# Substitutions in an antibody Fv against a Hyphomicrobium DUF768 protein

The target is a DUF768 domain-containing protein from an unclassified Hyphomicrobium.

Target sequence: MSTRTTKFLTDWLRWHVVGRVASAEDIPALAAKCLHDAWSEGISRYDLEGAVGSLEDCIREGLLQVKK

Starting Fv, with VH and VL each numbered sequentially: VH: QVQLVQSGAEVKKPGASVKVSCKASGYTFTDYFMHWVRQAPGQGLEWMGETGPDEDYTTYNEKFKGKATMTRDTSTSTAYMELSSLRSEDTAVYYCTITRFGSTSFQYWGQGTLVTVSS VL: DIVMTQTPLSLSVTPGQPASISCRSSQSLVSSSGNTYLEWYLQKPGQSPKLLIYKASNRASGVPDRFSGSGSGTDFTLKISRVEAEDVGVYYCFQTKQLPLTFGQGTKLEIK

Co-folded model of the target and the binder:
């Protein structure tokens, strides 16, 4: 499991997901944006899913984290 | 060595639909995002959306949601863009282009497909 | 959406003279990885666009060294040190930092 992949995803979730006001309807769009951004950085869907399993579930969990 | 060959020009009436194809060769179809770019006559370039190397994820520019449907067929190395409920303002040249893994640049472009919508 | 604003929209240049095109983005184009996702394209009459510059300052393969890109954050410049007849066309800046990807309006370069 790549530390580069884990760092990318942690930073991406912090920037785009954690503490954001968004709905479950946004999850497919957020996943698509994450895949786009990862691709630009040389990180494949296989790499991401190897790190976290379901990308959409990972994003869903991140949206439940409320920023005060 | 990478080539993107698009389907030929189309003339359509308002209300019809059109499906533009973009066949990739000279590179593995699953190694890139496919993008579609529109250019109305005498106008600038507009990014319409992208389909990732996996068929599951497509991102549309909001301006074209509901108008455009983008798909890929990996067995034929061909991407498609369908435009529905055509109106005269949909008259444009439509380009396909790709981004390689680890890049954001459009190095390779199709030749463009002119779609003309006239009554 | 990140708005890309080009100036001038039209430019008429005597062959052999320099040209400069500006592009401003409504938000920073620097990613968390430190890359600046700004590109320049040239569309010659009747042709598909061609990549000139990527990541603000890197020339694409086969692009003459009279083309250079510079800038940071939100302000970017494409320079042509000596304009040639083959440089005629429309120049676009393009941001790839975030979706939707967006082009500038284009700058038409003509020869006097």
């Amino acid at each position: 499991m790549s530390t580069r992949t884990t760092k990318f995803l942690t930073d991406w979730l912090r920037w785009h997901v954690v503490g954001r006001v968004a709905s479950a309807e946004d999850i497919p769009a957020l996943a698509a944006k994450c895949l786009h951004d990862a691709w630009s950085e040389g990180i494949s869907r296989y790499d991401l899913e190897g790190a976290v399993g379901s990308l959409e579930d990972c994003i869903r969990e991140g949206l439940l984290q409320v920023k005060k | 060595q990478v080539q993107l060959v698009q389907s030929g020009a189309e003339v359509k009436k308002p209300g019809a639909s059109v499906k533009v194809s973009c066949k990739a060769s000279g590179y593995t179809f699953t190694d890139y995002f496919m993008h579609w770019v529109r250019q109305a006559p005498g106008q600038g370039l507009e990014w319409m959306g992208e389909t990732g190397p996996d068929e599951d994820y497509t991102t549309y520019n909001e301006k074209f949601k509901g108008k455009a449907t983008m798909t890929r067929d990996t067995s034929t190395s061909t991407a498609y863009m369908e435009l529905s409920s055509l109106r005269s303002e949909d008259t444009a040249v439509y380009y396909c282009t790709i981004t390689r893994f680890g890049s954001t640049s459009f190095q390779y472009w199709g030749q463009g497909t002119l779609v003309t919508v006239s009554s | 959406d990140i708005v890309m604003t080009q100036t001038p929209l039209s430019l008429s240049v005597t062959p052999g003279q320099p040209a400069s095109i500006s592009c401003r983005s409504s938000q920073s184009l620097v990613s968390s990885s430190g890359n600046t996702y700004l590109e320049w394209y040239l569309q010659k009459p009747g042709q598909s666009p061609k990549l000139l510059i990527y990541k603000a300052s890197n020339r694409a393969s086969g692009v003459p060294d009279r083309f250079s890109g510079s800038g940071s954050g939100t302000d970017f410049t494409l320079k042509i040190s000596r304009v040639e007849a083959e440089d005629v066309g429309v120049y676009y800046c393009f941001q790839t930092k975030q979706l939707p990807l967006t082009f500038g309006q284009g700058t038409k370069l003509e020869i006097k």

All structures are computed, and every effect on binding is a prediction rather than a measurement.

## Mutant 1

With VH D56E and VL Y37F, predicted binding is essentially unchanged, so the starting design remains the reference. VH Glu56 preserves the salt bridge to target Arg45. VL Phe37 lacks the hydroxyl that hydrogen-bonded to target Glu41, suggesting that this bond is dispensable.

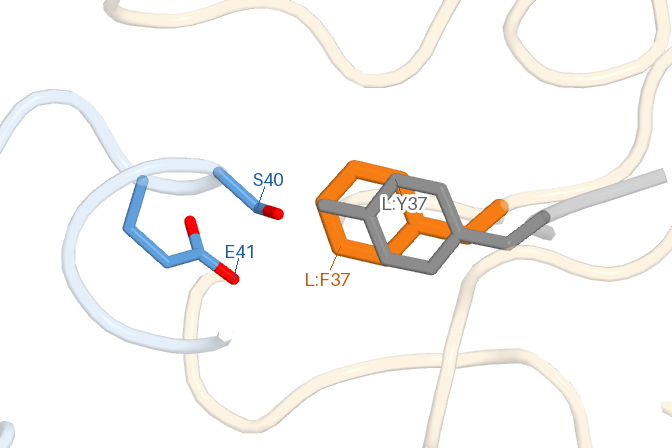
VL Y37F near target Ser40 and Glu41, with the old side chain gray, the new one orange and target residues blue. In every panel, a dashed line is a polar contact in that particular model; a bond that most other predictions lack is treated as absent in the text.

## Mutant 2

VH T30R, F33R and F101L with VL N35D come out ahead in the prediction and define the new reference. VH Leu101 retains phenylalanine's packing against target Trp39, Gly42, Ile43 and Ser44. VH Arg33 keeps target Trp39 but loses His36, while VH Arg30 and VL Asp35 make little or no contact. VL Tyr37 also loses its bond to target Glu41. These contacts do not explain the gain.

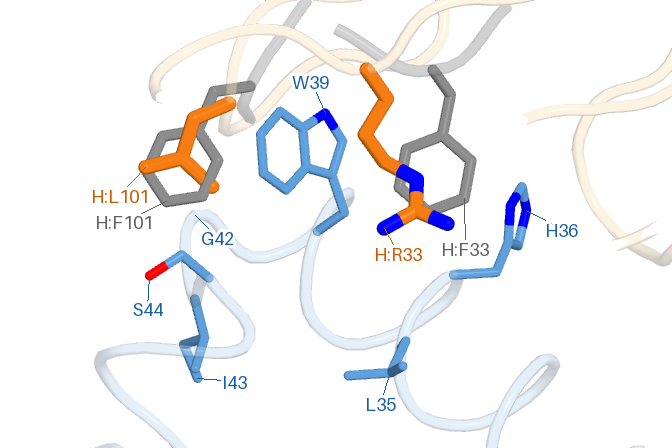
VH F101L and F33R beside target His36, Trp39 and Gly42 to Ser44.

## Mutant 3

VH R33Y with R100W ranks far lower, and no reliable complex is modelled. In the reference, VH Arg33 packs against target Trp39 and VH Arg100 forms a backbone hydrogen bond with it. Two aromatic replacements may crowd this site.

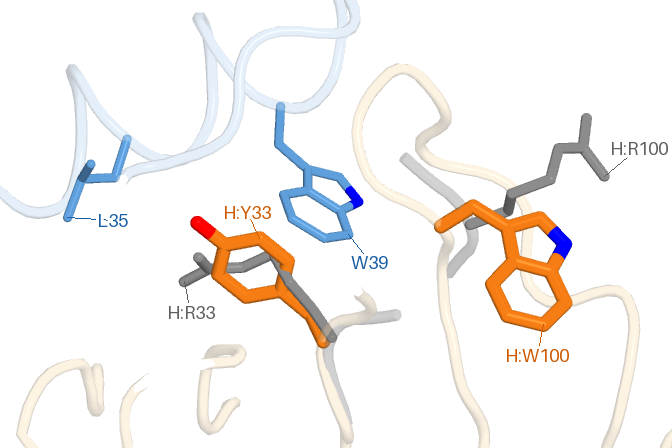
VH R33Y and R100W overlaid on the reference pose, near target Leu35 and Trp39.

## Mutant 4

The predicted effect of VH T59I with VL L99F is negative. VH Ile59 turns a marginal contact with target Ala32 into packing, and VL Phe99 adds target Lys33 to the existing His36 contact. The added contacts leave the decline unexplained.

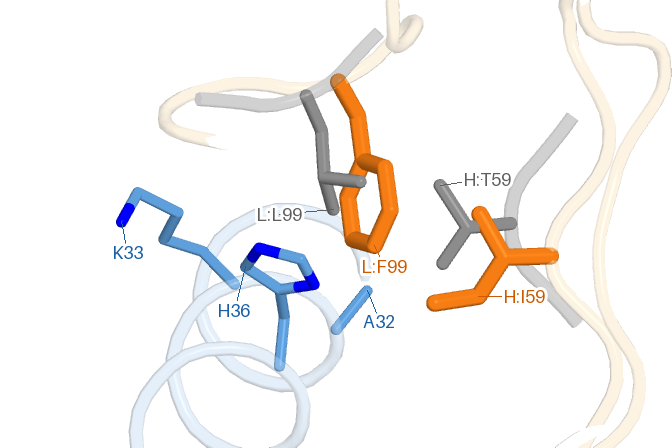
VL L99F and VH T59I beside target Ala32, Lys33 and His36.

## Mutant 5

VH Y32W with R100W falls far behind in the prediction, leaving the binding mode uncertain. VH Tyr32 only grazed target Trp39. Sharing R100W with mutant 3 suggests that tryptophan fits poorly at this backbone contact, although it is never tested alone.

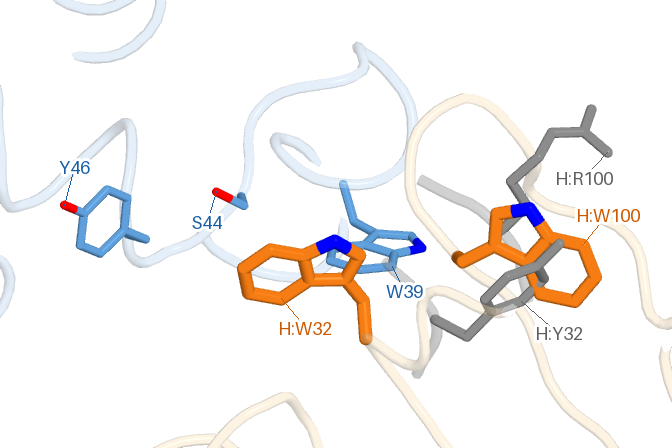
VH Y32W and R100W overlaid on the reference pose, near target Trp39, Ser44 and Tyr46.

## Mutant 6

For VH P53I, L101K and G102A with VL L101V, predicted binding is much weaker, without a dependable pose. All three original VH residues engage target Trp39, Gly102 through a backbone-to-backbone hydrogen bond; VL Leu101 only brushed target His36. Burying a lysine charge or adding a methyl group at the glycine could be costly.

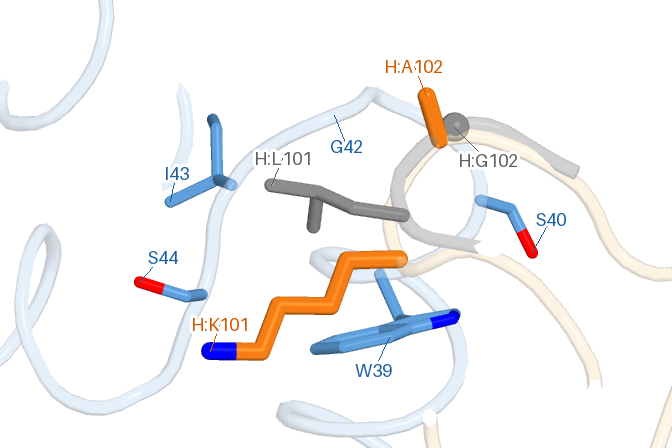
VH L101K and G102A overlaid on the reference pose, near target Trp39, Ser40 and Ile43.

## Mutant 7

VH Y57G with G102T ranks much lower and cannot be confidently placed. Glycine removes a ring that packed against target Ala31, Leu35 and Arg45 and hydrogen-bonded to target Glu56. Branched threonine may also disturb the backbone bond to target Trp39.

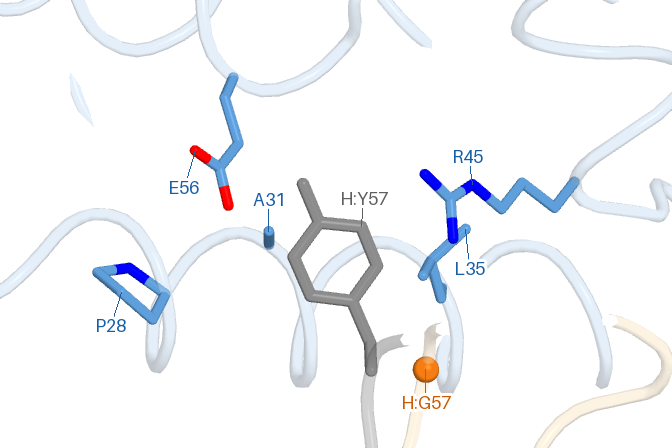
VH Y57G overlaid on the reference pose, near target Ala31, Leu35, Arg45 and Glu56.

## Mutant 8

VH Q107E with VL S32F has a positive predicted effect, and this mutant becomes the reference. VL Ser32 had no stable contact, whereas Phe32 packs against target Phe8, Asp11, Trp12, Trp15 and His16. This largely aromatic patch suits a phenyl ring and probably explains the gain, since VH residue 107 forms no lasting contact in either form. VL Tyr37 also gains a hydrogen bond to target Ser40, and VL Leu99 reaches target Ala32.

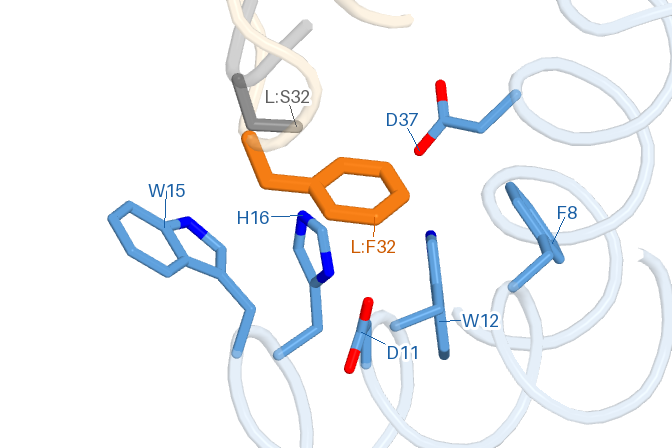
VL S32F beside target Phe8, Asp11, Trp12, Trp15 and His16.

## Mutant 9

Predicted binding is far weaker with VH L101F and G102D, and no trustworthy pose emerges. VH Phe101 packed well in the starting design, so the likelier cause is aspartate, which adds bulk and charge where glycine bonded to the target Trp39 backbone.

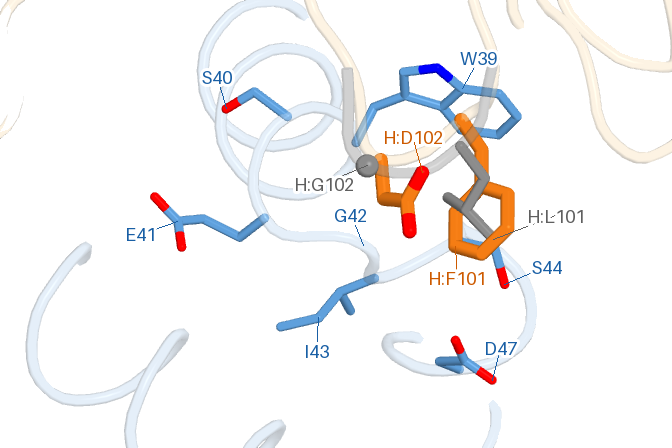
VH L101F and G102D overlaid on the reference pose, near target Trp39 to Ser44.

## Mutant 10

VH P53H, L101F and G102T with VL Q98R come out far behind in the prediction, with unresolved geometry. VL Gln98 scarcely reached target Lys33, but the VH substitutions all alter contacts with target Trp39. Another replacement of VH Gly102 is consistent with limited room there, without proving it.

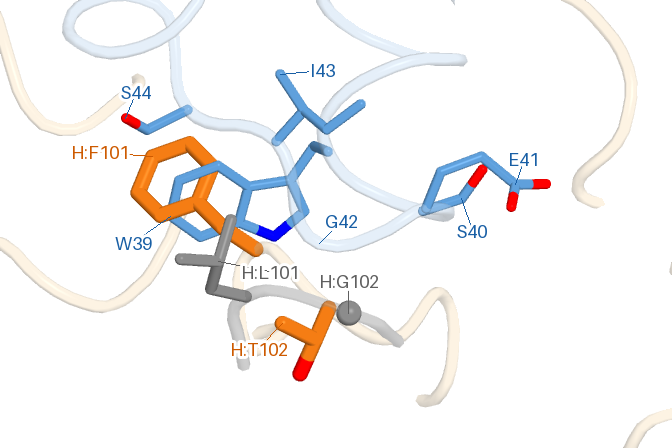
VH L101F and G102T overlaid on the reference pose, near target Trp39 to Ser44.

## Mutant 11

VH T59I with L101P has a strongly negative predicted effect. VH Ile59 again packs against target Ala32, but VH Pro101 keeps only Trp39, losing Gly42, Ile43 and Ser44. The VL Tyr37 bond to target Ser40 also disappears. Proline's compact, rigid ring probably cannot span the surface leucine covered.

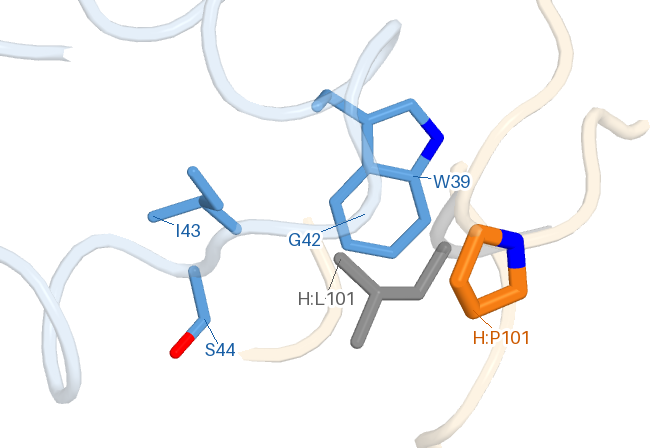
VH L101P beside target Trp39, Gly42, Ile43 and Ser44.

## Mutant 12

VH Y32R with D56E ranks far below the reference and yields no credible complex. The original residues only skimmed target Trp39 and Arg45, respectively, so lost contacts explain little. Because D56E was tolerated in mutant 1, in a different background, Y32R is the more plausible cause.

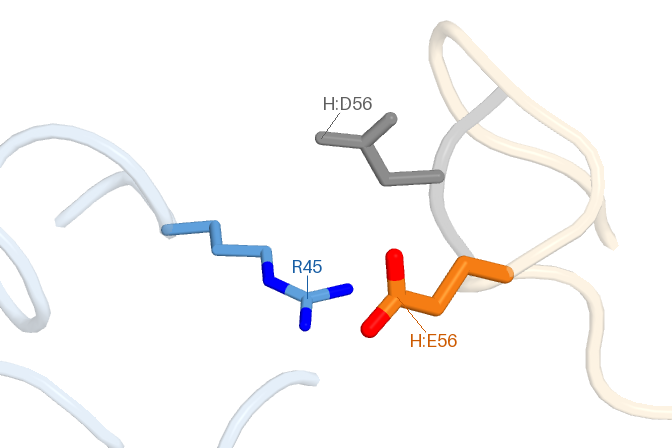
VH D56E overlaid on the reference pose, near target Arg45.

## Mutant 13

Combining VH L101T with VL T96I, K97W and L101Y makes predicted binding much weaker and the pose unreliable. Threonine shortens the VH side chain covering target Trp39 and Gly42 to Ser44. The VL substitutions add bulk around target His36, where Thr96 made a backbone hydrogen bond, Leu101 packed and Lys97 made slight contact. Either region could be responsible.

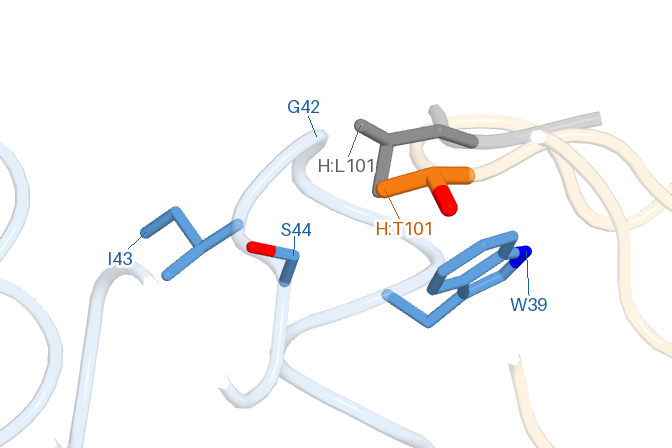
VH L101T overlaid on the reference pose, near target Trp39 and Gly42 to Ser44.

## Mutant 14

VH Y57G with L101P lands far behind in the prediction. VH Gly57 gives up packing against target Leu35 and Arg45, and VH Pro101 again reaches only Trp39. A new backbone hydrogen bond between VH Asp56 and target Arg45 apparently cannot offset these losses.

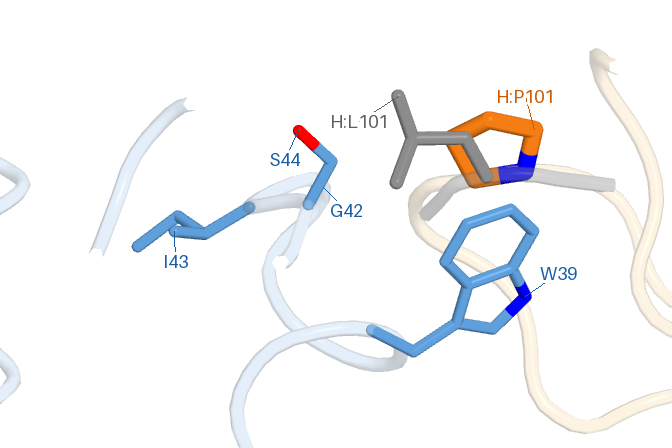
VH L101P beside target Trp39 and Gly42 to Ser44.

## Mutant 15

Predicted binding is stronger with VH R33Q and VL S33R, which carry forward into the reference. VL Ser33 hydrogen-bonded to target Glu41; the longer, cationic arginine packs against it and forms salt bridges with both Glu41 and Asp11, plausibly driving the gain. A close like-charge pairing of VL Asp35 with target Glu41 also disappears. VH Gln33 still packs against target Trp39, although it loses a hydrogen bond to the Leu35 backbone.

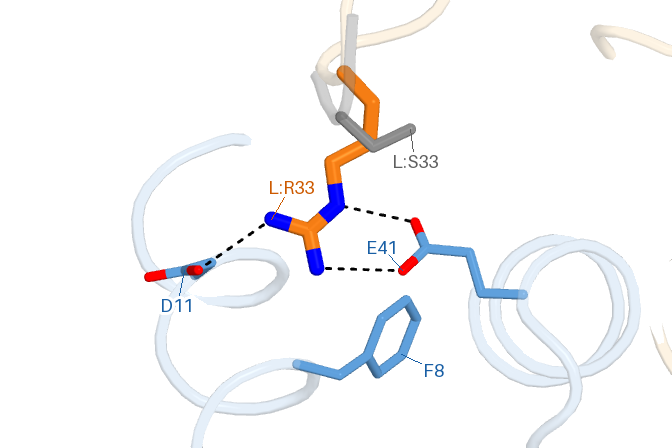
VL S33R beside target Phe8, Asp11 and Glu41.

## Mutant 16

The predicted effect of VL F32V with L99I is strongly negative. Valine retains only target Trp15 from the aromatic patch, and VL Arg33 loses its salt bridge to target Asp11. VL Ile99 preserves packing against target Ala32 and His36, pointing to the missing ring as the likely cause.

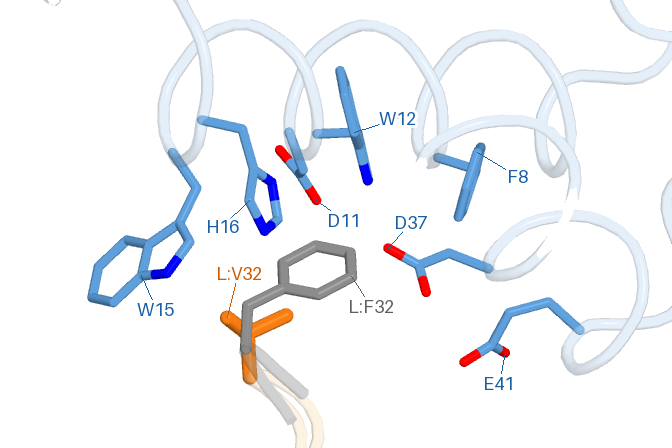
VL F32V beside target Phe8, Asp11, Trp12, Trp15 and His16.

## Mutant 17

VH Y57F with VL K97G ranks about level, and the reference is retained. VH Phe57 still packs against target Leu35 and Arg45, suggesting that the ring matters more than the hydroxyl. VL Gly97 trades glancing contacts for a backbone hydrogen bond to target Lys33, and VH Glu50 bonds to target His36, without net benefit.

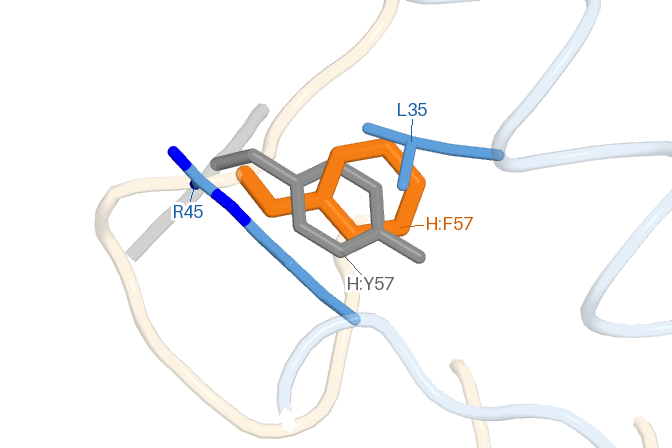
VH Y57F beside target Leu35 and Arg45.

## Mutant 18

VH R100T with VL R33S comes out far behind in the prediction. VH Thr100 keeps the backbone bond to target Trp39. VL Ser33 replaces the salt bridges with a hydrogen bond to target Glu41, and VL Asp35 again sits close to that acid. This supports an electrostatic role for VL Arg33, though R100T may contribute.

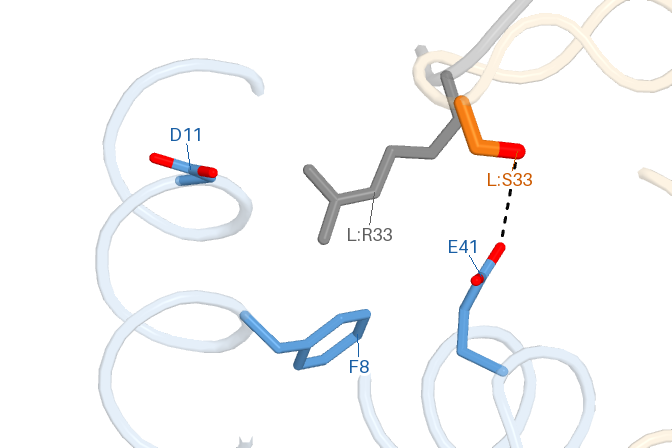
VL R33S beside target Phe8, Asp11 and Glu41.

## Final design and target preferences

Mutant 15 is the best design overall. It carries VH T30R, F33Q, F101L and Q107E with VL S32F, S33R and N35D. It ranks far higher than the starting design, with moderate confidence in its modelled interface.

Final sequence: VH: QVQLVQSGAEVKKPGASVKVSCKASGYTFRDYQMHWVRQAPGQGLEWMGETGPDEDYTTYNEKFKGKATMTRDTSTSTAYMELSSLRSEDTAVYYCTITRLGSTSFEYWGQGTLVTVSS VL: DIVMTQTPLSLSVTPGQPASISCRSSQSLVSFRGDTYLEWYLQKPGQSPKLLIYKASNRASGVPDRFSGSGSGTDFTLKISRVEAEDVGVYYCFQTKQLPLTFGQGTKLEIK

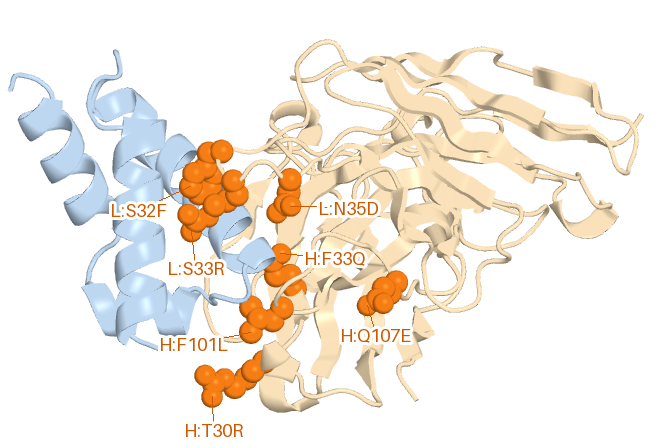
The final complex, with the target pale blue, the binder pale orange and side chains differing from the start as orange spheres.

The predictions favor an interface centered on target Trp39. VH Gln33 and Pro53 pack against it, VH Arg100 and Gly102 make backbone hydrogen bonds, and a sizeable hydrophobic residue at VH 101, leucine or phenylalanine, extends the packing across target Gly42 to Ser44. An aromatic ring at VH 57 covers target Leu35 and Arg45, while VL Thr96, Leu99 and Leu101 engage target His36.

They also favor phenylalanine at VL 32 for the target's Phe8, Trp12 and Trp15 patch, and arginine at VL 33 for target Asp11 and Glu41.

Although substitutions were only tested in combination, the predictions argue against replacing VH Gly102 or Tyr32, placing tryptophan at VH 100, putting proline or a polar residue at VH 101, removing the ring at VH 57 or VL 32, and leaving VL Asp35 near target Glu41 without a neighboring positive charge.